# Tuning an antibody against a DUF3277 family protein

The surface this antibody covered on its target, a DUF3277 family protein, had three main parts: a loop bearing serine, histidine and methionine, a helix presenting lysines, and a second loop rich in aromatic side chains. All structures and outcomes below came from computation, and none was measured in a laboratory.

Target sequence: MARGSVHVYSFKNVICAIGSHMPSGFAADNCITITEQGDGITDEAGADGEVVVSNSDDPRYEVKMNFKYGSKTNAVLRKYYNLQKQSTGGYFFPLMIRDLGDNPQFTASKAWVSKPAPIVYGAKGGDQEWTIRCVGEFAPE

Starting antibody Fv: VH: QITLKESGPTLVKPTQTLTLTCTFSGFSQDDDDVQDSWIRQPPGKALEWLALINHEGNTANNPSLKSRLTVTKDTSKNQVVLTMTNMDPVDTATYYCARGDYDIGFEYWGQGTLVTVSS VL: DIQMTQSPSSLSTSVGDRVTITCRASQGIRDDLAWYQQKPGKAPKLLIYEASTLHSGVASRFSGSGSGTDFTFTISSLQPEDVATYFCQQTYTLPETFGQGTKLEIK

A model of the two together, with the target as the first chain:
């Protein structure tokens, strides 16, 4: 699978909103990775030796988030995942990720959980990884 | 019983900085996942959400006012503080603090405090 | 930002009448809508969340319905103590936004 650009945000300078929920309990080492799903800019040779350059404007992204086992955000995302499974028309939530500094803001009007964190019973679980797919964009500063 | 109470000045001159404090009492151990907001209501107008802070101290501001607003939290005093710079007469409003949870809205409100901005 | 448009802006009716207030969102917000009651000089009181769920301690004559962009708030039989301003709020995304309100009076 071809992969576009990857954006990594550190939690100490980042604001995140899942709908109207501001997450807490992010895992200490990593928090949010945003990966573009398109191929970016591509080229191909023409029949007469010309080079044709095209630009993919695929608006889809993959967002990975890691939370400590006890974070309530796991329950929020689990609720949304369960609603998605029950919905025939899809169940989407908006997503916003912003640096407190001058770094670009990411927004998605339609996001959904594509891979839920595993459920672990008994022993205290490790960090919980959620994979979210969305239609989104980075805003210019 | 859970209560919220706003305190601070009721009269502020243009260009001055407003500082309001919300004091929470009666909360149980379940405050870990709620979000505390500042909301204002100009006389006769709709409510406007200003900013929030979660229990870890992460904040979000209304984009229309972002550079003017700072929200901080003092967990030892059960207080949330709003600072709003460069006040203008159009900022005259009743200021509320409120506590809510995702998808529910605001279950708990303070009484509100009217802040008048005039010379 | 999501605009919330309420109608009517004011309403005058009689005790015992059915009251209907509508709220429209400028985009789909699922059922993430709350209704509030605000009496003069008082803080708002949450009545309904998630479009139709009655908040704890709220009288059963209050109800809500709708999803997506169009929402309805109903008082089945108006009581004297229901004189207030009523407004909706979307809880779908930040910044959360509010309707301008409907002032309800009794003839």
């Amino acid at each position: 699978m071809a992969r576009g650009s990857v954006h990594v945000y550190s939690f100490k300078n980042v604001i995140c909103a899942i709908g109207s929920h501001m997450p807490s309990g992010f895992a200490a080492d990593n928090c949010i990775t945003i990966t573009e799903q398109g191929d970016g800019i591509t080229d191909e040779a023409g029949a007469d030796g010309e080079v044709v350059v095209s630009n993919s404007d695929d608006p889809r992204y993959e967002v990975k988030m890691n939370f400590k086992y006890g974070s309530k955000t796991n329950a929020v995302l689990r609720k949304y995942y369960n609603l998605q499974k029950q919905s025939t028309g899809g169940y989407f939530f908006p997503l916003m990720i912003r640096d407190l500094g001058d770094n670009p803001q990411f927004t998605a009007s339609k996001a959904w959980v594509s891979k839920p964190a595993p459920i672990v019973y008994g022993a205290k679980g490790g960090d919980q990884e959620w994979t979210i797919r969305c239609v989104g964009e980075f805003a210019p500063e | 019983q859970i209560t919220l109470k706003e305190s601070g000045p009721t009269l502020v001159k243009p260009t001055q900085t407003l500082t309001l404090t919300c004091t929470f009492s009666g909360f149980s151990q379940d405050d870990d996942d709620v979000q505390d907001s500042w909301i204002r209501q100009p006389p006769g107008k709709a409510l406007e959400w200003l900013a929030l802070i979660n229990h870890e101290g992460n904040t979000a501001n209304n984009p229309s006012l972002k550079s003017r607003l700072t929200v901080t939290k003092d967990t030892s005093k059960n207080q949330v503080v709003l600072t709003m710079t460069n006040m203008d007469p159009v900022d005259t409003a009743t200021y509320y603090c409120a506590r809510g949870d995702y998808d529910i809205g605001f279950e708990y409100w303070g009484q509100g405090t009217l802040v008048t901005v005039s010379s | 930002d999501i605009q919330m448009t309420q109608s009517p802006s004011s309403l005058s009716t009689s005790v015992g009448d059915r009251v209907t207030i509508t709220c429209r969102a400028s985009q789909g917000i699922r059922d993430d809508l709350a209704w509030y009651q605000q009496k003069p000089g008082k803080a708002p009181k949450l009545l309904i969340y998630e479009a139709s769920t009655l908040h704890s301690g709220v009288a059963s004559r209050f109800s809500g319905s709708g999803s997506g962009t169009d929402f309805t708030f109903t008082i089945s039989s108006l009581q004297p103590e229901d004189v207030a301003t009523y407004f909706c709020q979307q809880t779908y995304t930040l910044p959360e936004t509010f309707g301008q309100g409907t002032k309800l009076e009794i003839k």

Binder residues carry H: for the heavy chain or L: for the light chain, while target residues have no prefix. Numbering runs sequentially along each chain rather than following an antibody scheme. Each candidate was made from the current lead, the best design up to that point.

## 1. L:R30Y

In CDR-L1, L:R30 lay against target Y91 and hydrogen-bonded to the backbone of F92. Applied to the starting binder, L:R30Y was predicted to benefit binding, and this candidate became the current lead.

The tyrosine kept both interactions and also packed against F92. Nearby, L:D32 gained a hydrogen bond to Y91, and L:Y92 bonded to the F92 backbone and touched F93, although H:D103 lost its bond to Y80. A ring probably suited this aromatic loop better than a flexible, charged side chain.

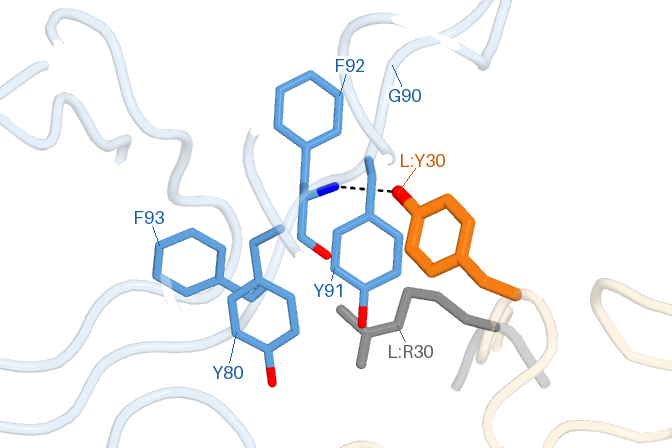
L:R30Y beside target Y91, F92 and F93, with the old side chain gray, the new one orange and target residues blue. Here and below, any dashes link polar atoms that lie close in one sampled model; the text counts only contacts that most of the models share.

## 2. H:Q35A

The CDR-H1 glutamine H:Q35 hydrogen-bonded to the backbone of target S20 and M22 and rested against H21. Relative to the current lead, H:Q35A greatly weakened the predicted association.

The complex could not be modelled reliably. Alanine has neither the reach nor the amide to make those bonds, which likely explained the loss.

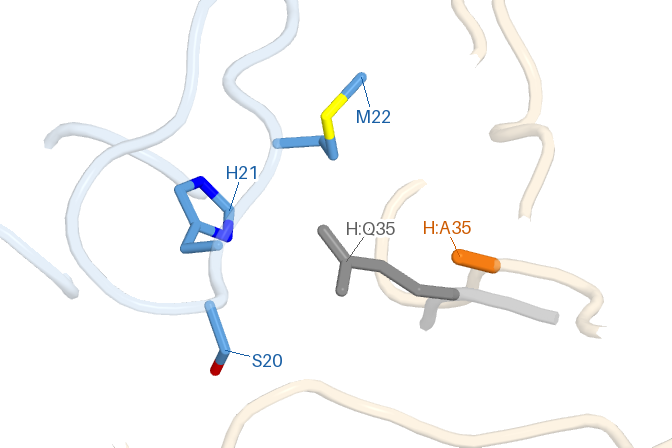
H:Q35A with target S20, H21 and M22.

## 3. L:Y92W

In CDR-L3, L:Y92 bonded to the backbone of target F92 and packed against F92, F93 and P94. In the computational screen, L:Y92W was predicted to weaken binding.

Tryptophan kept the P94 contact and formed a backbone-to-backbone bond with S20, but let go of F92 and F93. The bond from L:D32 to Y91 also disappeared. A larger ring apparently could not replace the tyrosine's shape and hydroxyl.

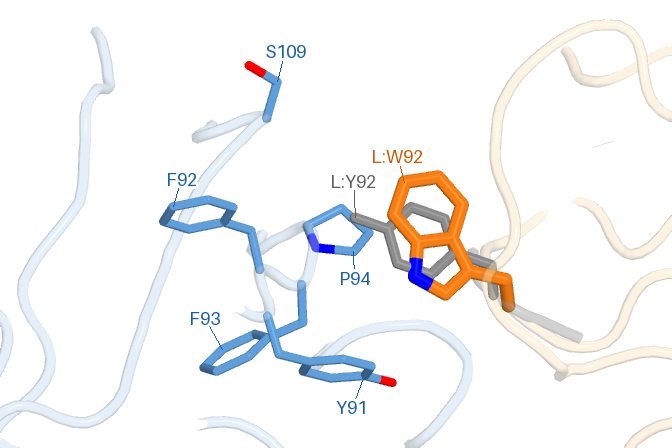
L:Y92W with target F92, F93 and P94.

## 4. H:N54L

H:N54, in CDR-H2, hydrogen-bonded to the backbone of target M22 and P23. The computed verdict on H:N54L was a probable impairment, and a large one.

No trustworthy binding geometry emerged. Leucine is close to asparagine in size, but its side chain cannot hydrogen-bond, so it may have left the target backbone without a polar partner.

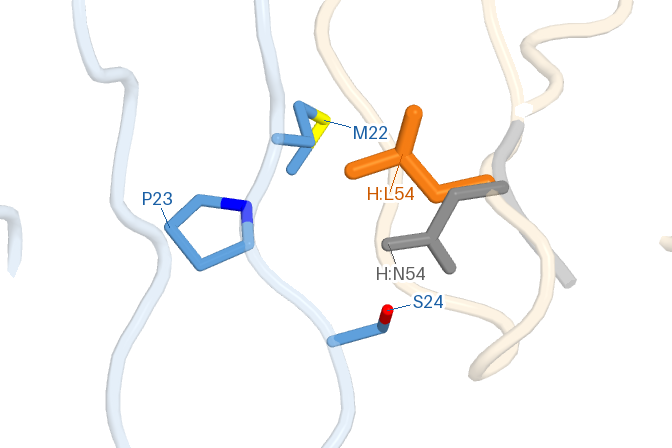
H:N54L laid onto the earlier design's pose, with target M22, P23 and S24.

## 5. H:A60M

The small CDR-H2 residue H:A60 touched target M22. Applied to this binder, H:A60M was predicted to be beneficial, and it joined L:R30Y in the current lead.

Methionine kept the M22 contact and extended to M96 on a target strand. The longer nonpolar side chain plausibly covered hydrophobic surface beyond alanine's reach.

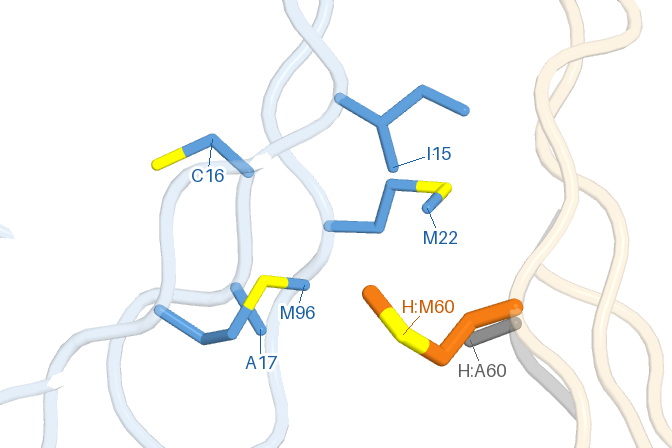
H:A60M with target I15, M22 and M96.

## 6. L:D32E

L:D32, in CDR-L1, made a hydrogen bond to target Y91. Relative to the current lead, L:D32E did not appreciably alter the modelled association, and it was not kept.

Glutamate made the same bond, suggesting that either acid could serve. Packing between H:Y102 and H21 and between L:Y92 and F92 was lost without evident cost.

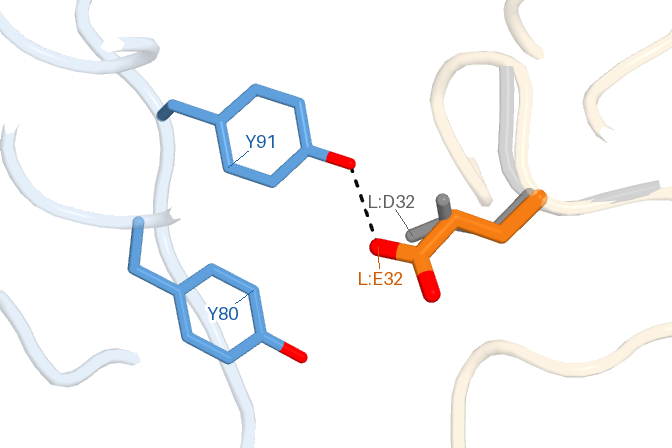
L:D32E with target Y80 and Y91.

## 7. L:T91R

The CDR-L3 residue L:T91 used its backbone to hydrogen-bond to target S20. In the screen, L:T91R was predicted to leave binding about the same, so threonine stayed.

Arginine preserved that bond and added no contact, while H:Y102 lost its packing against H21. The side chain probably mattered little because the main chain made the interaction.

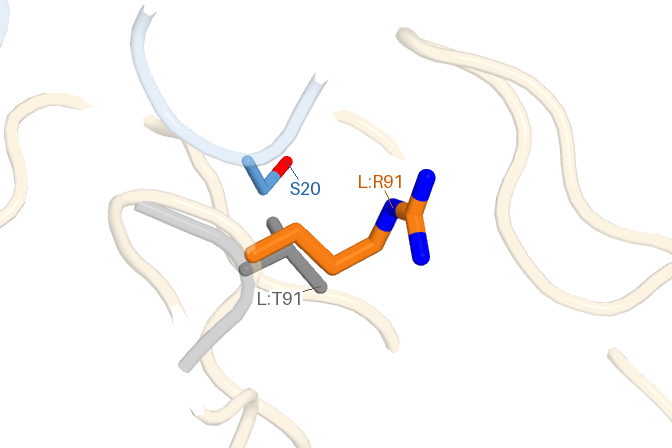
L:T91R with target S20.

## 8. L:L94F

Further along CDR-L3, L:L94 sat against target S20. For predicted binding, L:L94F was a probable wash, and it was not carried forward.

Phenylalanine touched A17 and M22 as well as S20. The contacts did not explain why this wider footprint brought no gain.

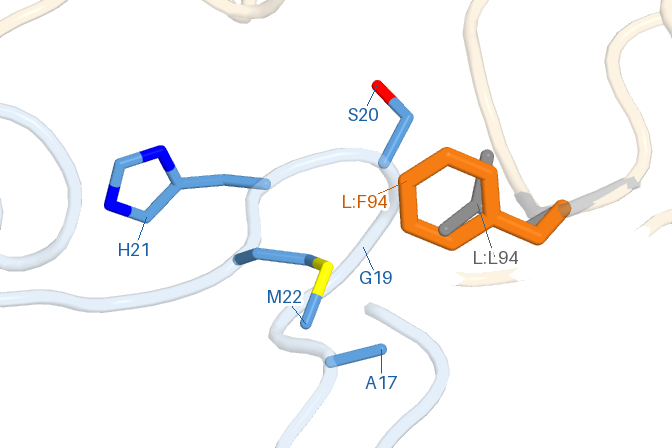
L:L94F with target A17, S20 and M22.

## 9. H:T59V

H:T59, in CDR-H2, only grazed target I15 and M22. Applied to this binder, H:T59V was predicted to be highly detrimental to binding.

The antibody could not be placed on the target with confidence, and such faint contacts did not account for the drop. Valine replaces threonine's hydroxyl with a methyl, so one possibility is that the hydroxyl helped hold CDR-H2 in shape.

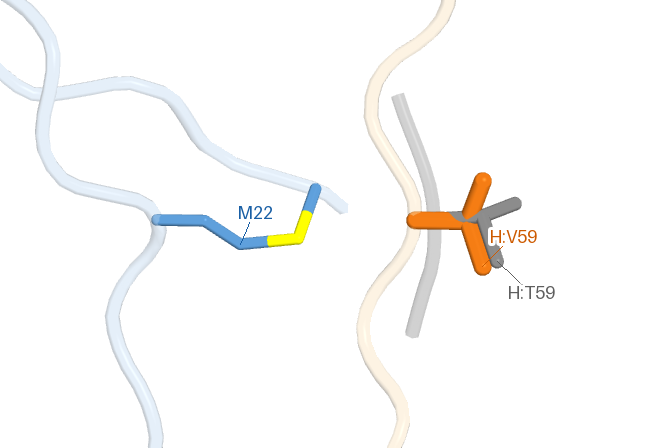
H:T59V laid onto the earlier design's pose, with target M22.

## 10. L:E96L

The CDR-L3 glutamate L:E96 packed against target S20 and had no salt bridge to the target. Relative to the current lead, L:E96L strengthened the predicted association, and it was carried forward with L:R30Y+H:A60M.

Leucine merely brushed S20, and both L:Y30 and L:Y92 lost their packing against F92, so the contacts offered no explanation. Perhaps the substitution spared the cost of stripping water from an unpaired charge at the interface.

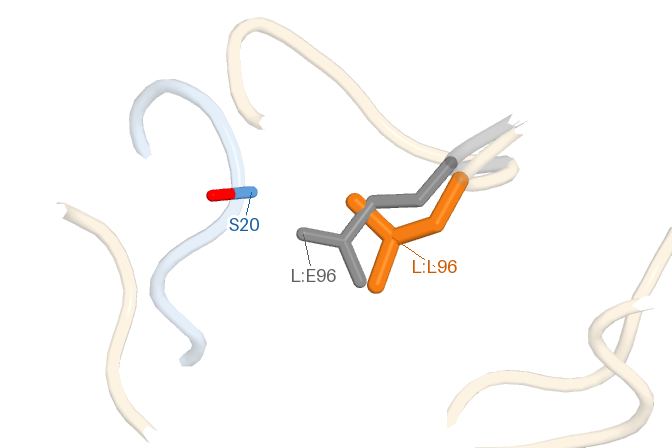
L:E96L with target S20.

## 11. L:Y92T

In the current lead, L:Y92 still bonded to the backbone of target F92 and lay against F93 and P94. In the screen, L:Y92T was predicted to weaken binding sharply.

Threonine lost all of these contacts and made only a backbone-to-backbone bond with S20. H:Y102 also lost its bond to S20 and its packing against K79. Threonine has a hydroxyl, but presumably on too short a side chain to reach the aromatic loop.

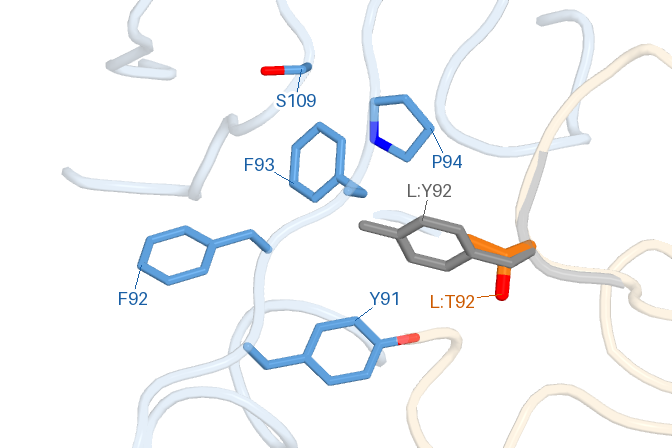
L:Y92T with target F92, F93 and P94.

## 12. H:N54W

This candidate put tryptophan in place of H:N54, the partner of the target backbone at M22 and P23. The prediction for H:N54W was a probable severe impairment.

As with leucine, there was no dependable model of the complex. Both results suggested a need for asparagine's compact amide, and tryptophan's bulk may have added crowding.

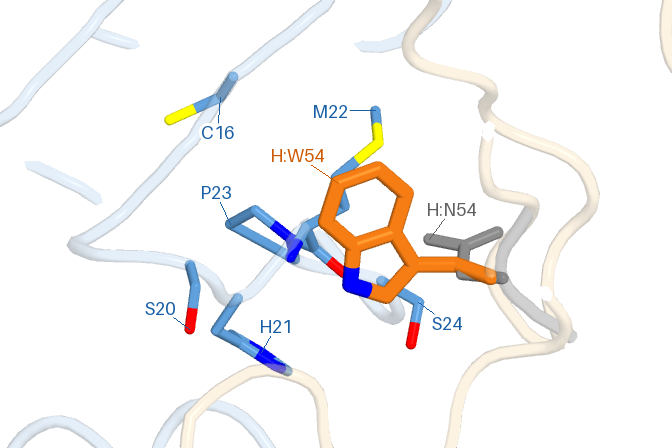
H:N54W laid onto the earlier design's pose, with target H21, M22, P23 and S24.

## 13. H:E56Y

H:E56, in CDR-H2, rested on target S24 and hydrogen-bonded to the backbone of G25. Applied to this binder, H:E56Y was predicted to be strongly detrimental.

Tyrosine touched F11 and S24 but gave up the G25 bond. Elsewhere, L:Y92 gained a backbone bond with S20, while H:Y102 lost its own bond to S20 and its packing against K79 and Y80. Besides removing a polar anchor, the ring may have shifted the antibody on the target.

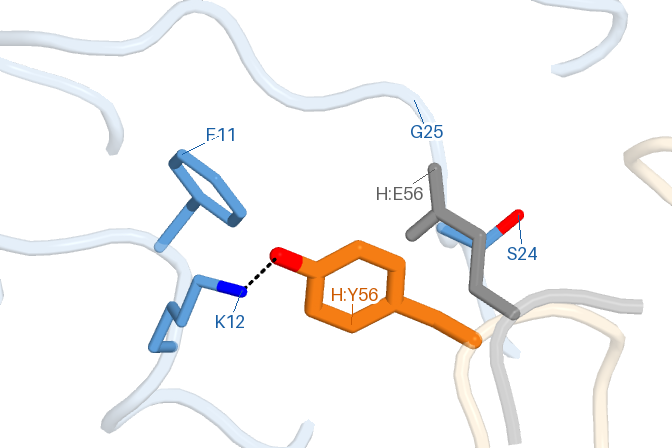
H:E56Y with target F11, S24 and G25.

## 14. H:M60I

The methionine introduced earlier, H:M60, contacted target M22 and M96. Relative to the current lead, H:M60I left the computed association essentially unchanged, and methionine was retained.

Isoleucine reached both residues plus I15. H:Q35 gained packing against M22 and H:N58 against I15, while H:N54 lost its bond to M22. The patch seemed to accept either sizeable hydrophobic side chain.

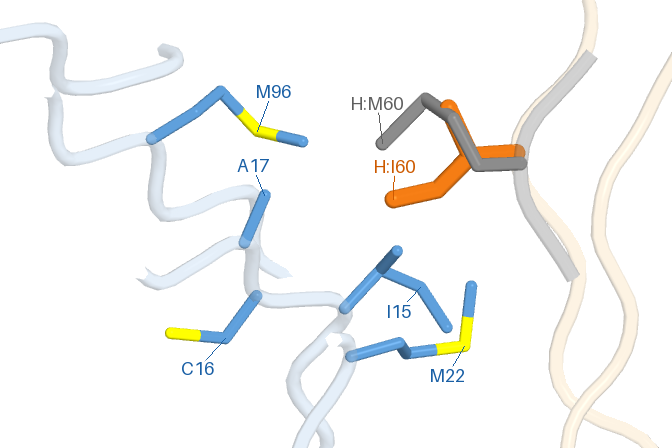
H:M60I with target I15, M22 and M96.

## 15. H:E56I

Here isoleucine replaced H:E56, which touched target S24 and bonded to the G25 backbone. In the screen, H:E56I was predicted to weaken binding.

Isoleucine stayed against S24 but made no hydrogen bond. H:M60 lost M96 and H:Y102 lost its bond to S20, although H:N58 picked up I15 and L:L94 picked up M22. As with tyrosine, the missing bond to this loop's backbone was a likely cause.

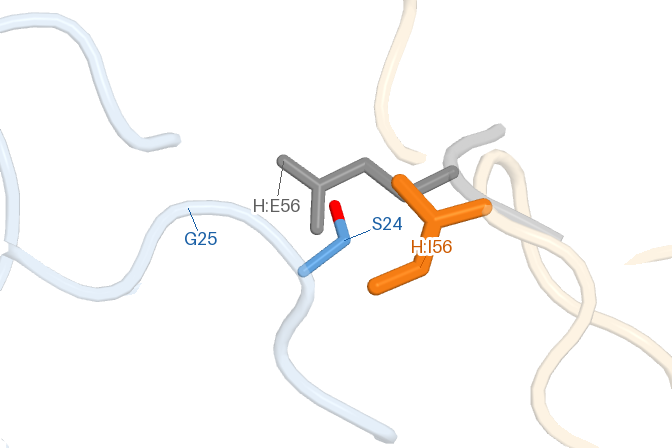
H:E56I with target S24 and G25.

## 16. H:E56S

The same glutamate, with its contacts to target S24 and G25, was changed to serine. In predicted binding, H:E56S was a probable wash, and the current lead kept glutamate.

Serine packed against S24 and hydrogen-bonded to its backbone. New bonds also joined H:D33 to the K72 backbone and H:Q35 to H21, and L:L94 touched M22. Set beside tyrosine and isoleucine, this suggested that a bond to the loop's backbone mattered more than negative charge.

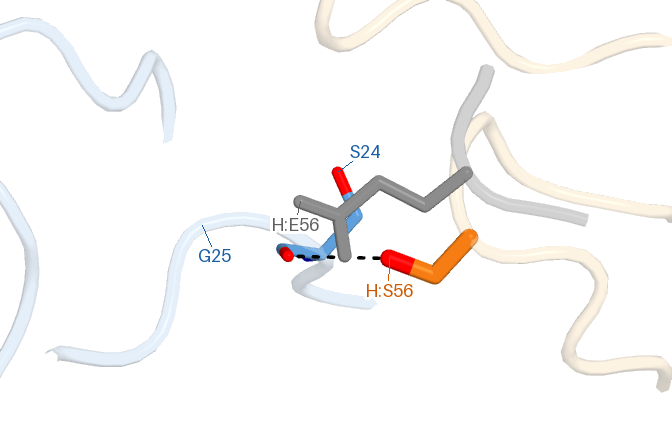
H:E56S with target S24 and G25.

## 17. L:Y92Q

Glutamine took the place of L:Y92, which bonded to the backbone of target F92 and packed against F93 and P94. The computed verdict on L:Y92Q was a probable large impairment.

Glutamine kept P94 and made a backbone-to-backbone bond with S20, but lost F92 and F93. Every replacement here had lost those contacts, and tryptophan's milder penalty hinted that a ring offered partial compensation.

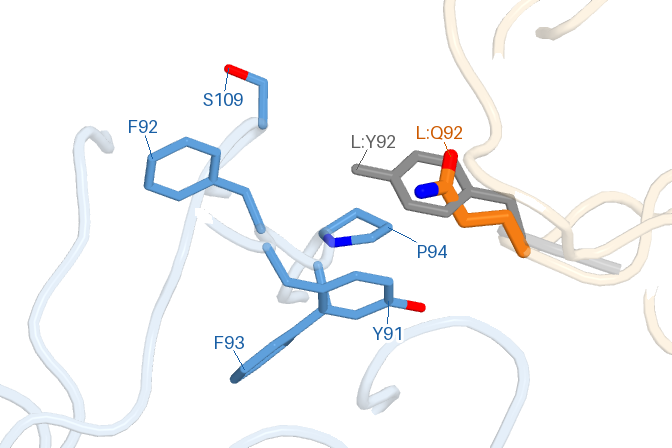
L:Y92Q with target F92, F93 and P94.

## The best design

The best design carried L:R30Y+H:A60M+L:E96L. It was predicted to bind far better than the starting antibody, and its interface was modelled with confidence.

Final sequence: VH: QITLKESGPTLVKPTQTLTLTCTFSGFSQDDDDVQDSWIRQPPGKALEWLALINHEGNTMNNPSLKSRLTVTKDTSKNQVVLTMTNMDPVDTATYYCARGDYDIGFEYWGQGTLVTVSS VL: DIQMTQSPSSLSTSVGDRVTITCRASQGIYDDLAWYQQKPGKAPKLLIYEASTLHSGVASRFSGSGSGTDFTFTISSLQPEDVATYFCQQTYTLPLTFGQGTKLEIK

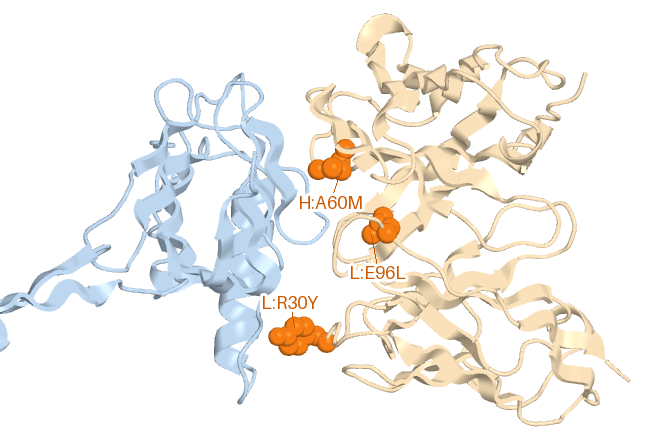
The final complex, with the target pale blue, the binder pale orange and the side chains of L:R30Y+H:A60M+L:E96L as orange spheres.

## What this target wants from a binder

Along the target loop from S20 to G25, the predictions favored polar side chains that could bond to the backbone: glutamine at H:35, asparagine at H:54, and glutamate or serine at H:56. The neighboring patch around target M22 and M96 suited methionine or isoleucine at H:60.

On the aromatic loop from Y91 to P94, they favored tyrosines at L:30 and L:92, each combining ring packing with a bond to the F92 backbone. Either acid served at L:32, and leucine was preferred to glutamate at L:96.

On the helix, H:Y102 packed against target K72, V76, K79 and Y80, while H:D101 paired with K72, and H:D103 and L:E50 with K79. These positions were never varied, so the case for an aromatic flanked by acids rested on the modelled structure alone.

The predictions argued against nonpolar replacements at H:35, H:54 and H:56, bulky rings at the latter two, and giving up the tyrosine at L:92. They also favored keeping threonine at H:59, despite its faint contact with the target. Extra size at L:91 or L:94 brought no expected gain in binding.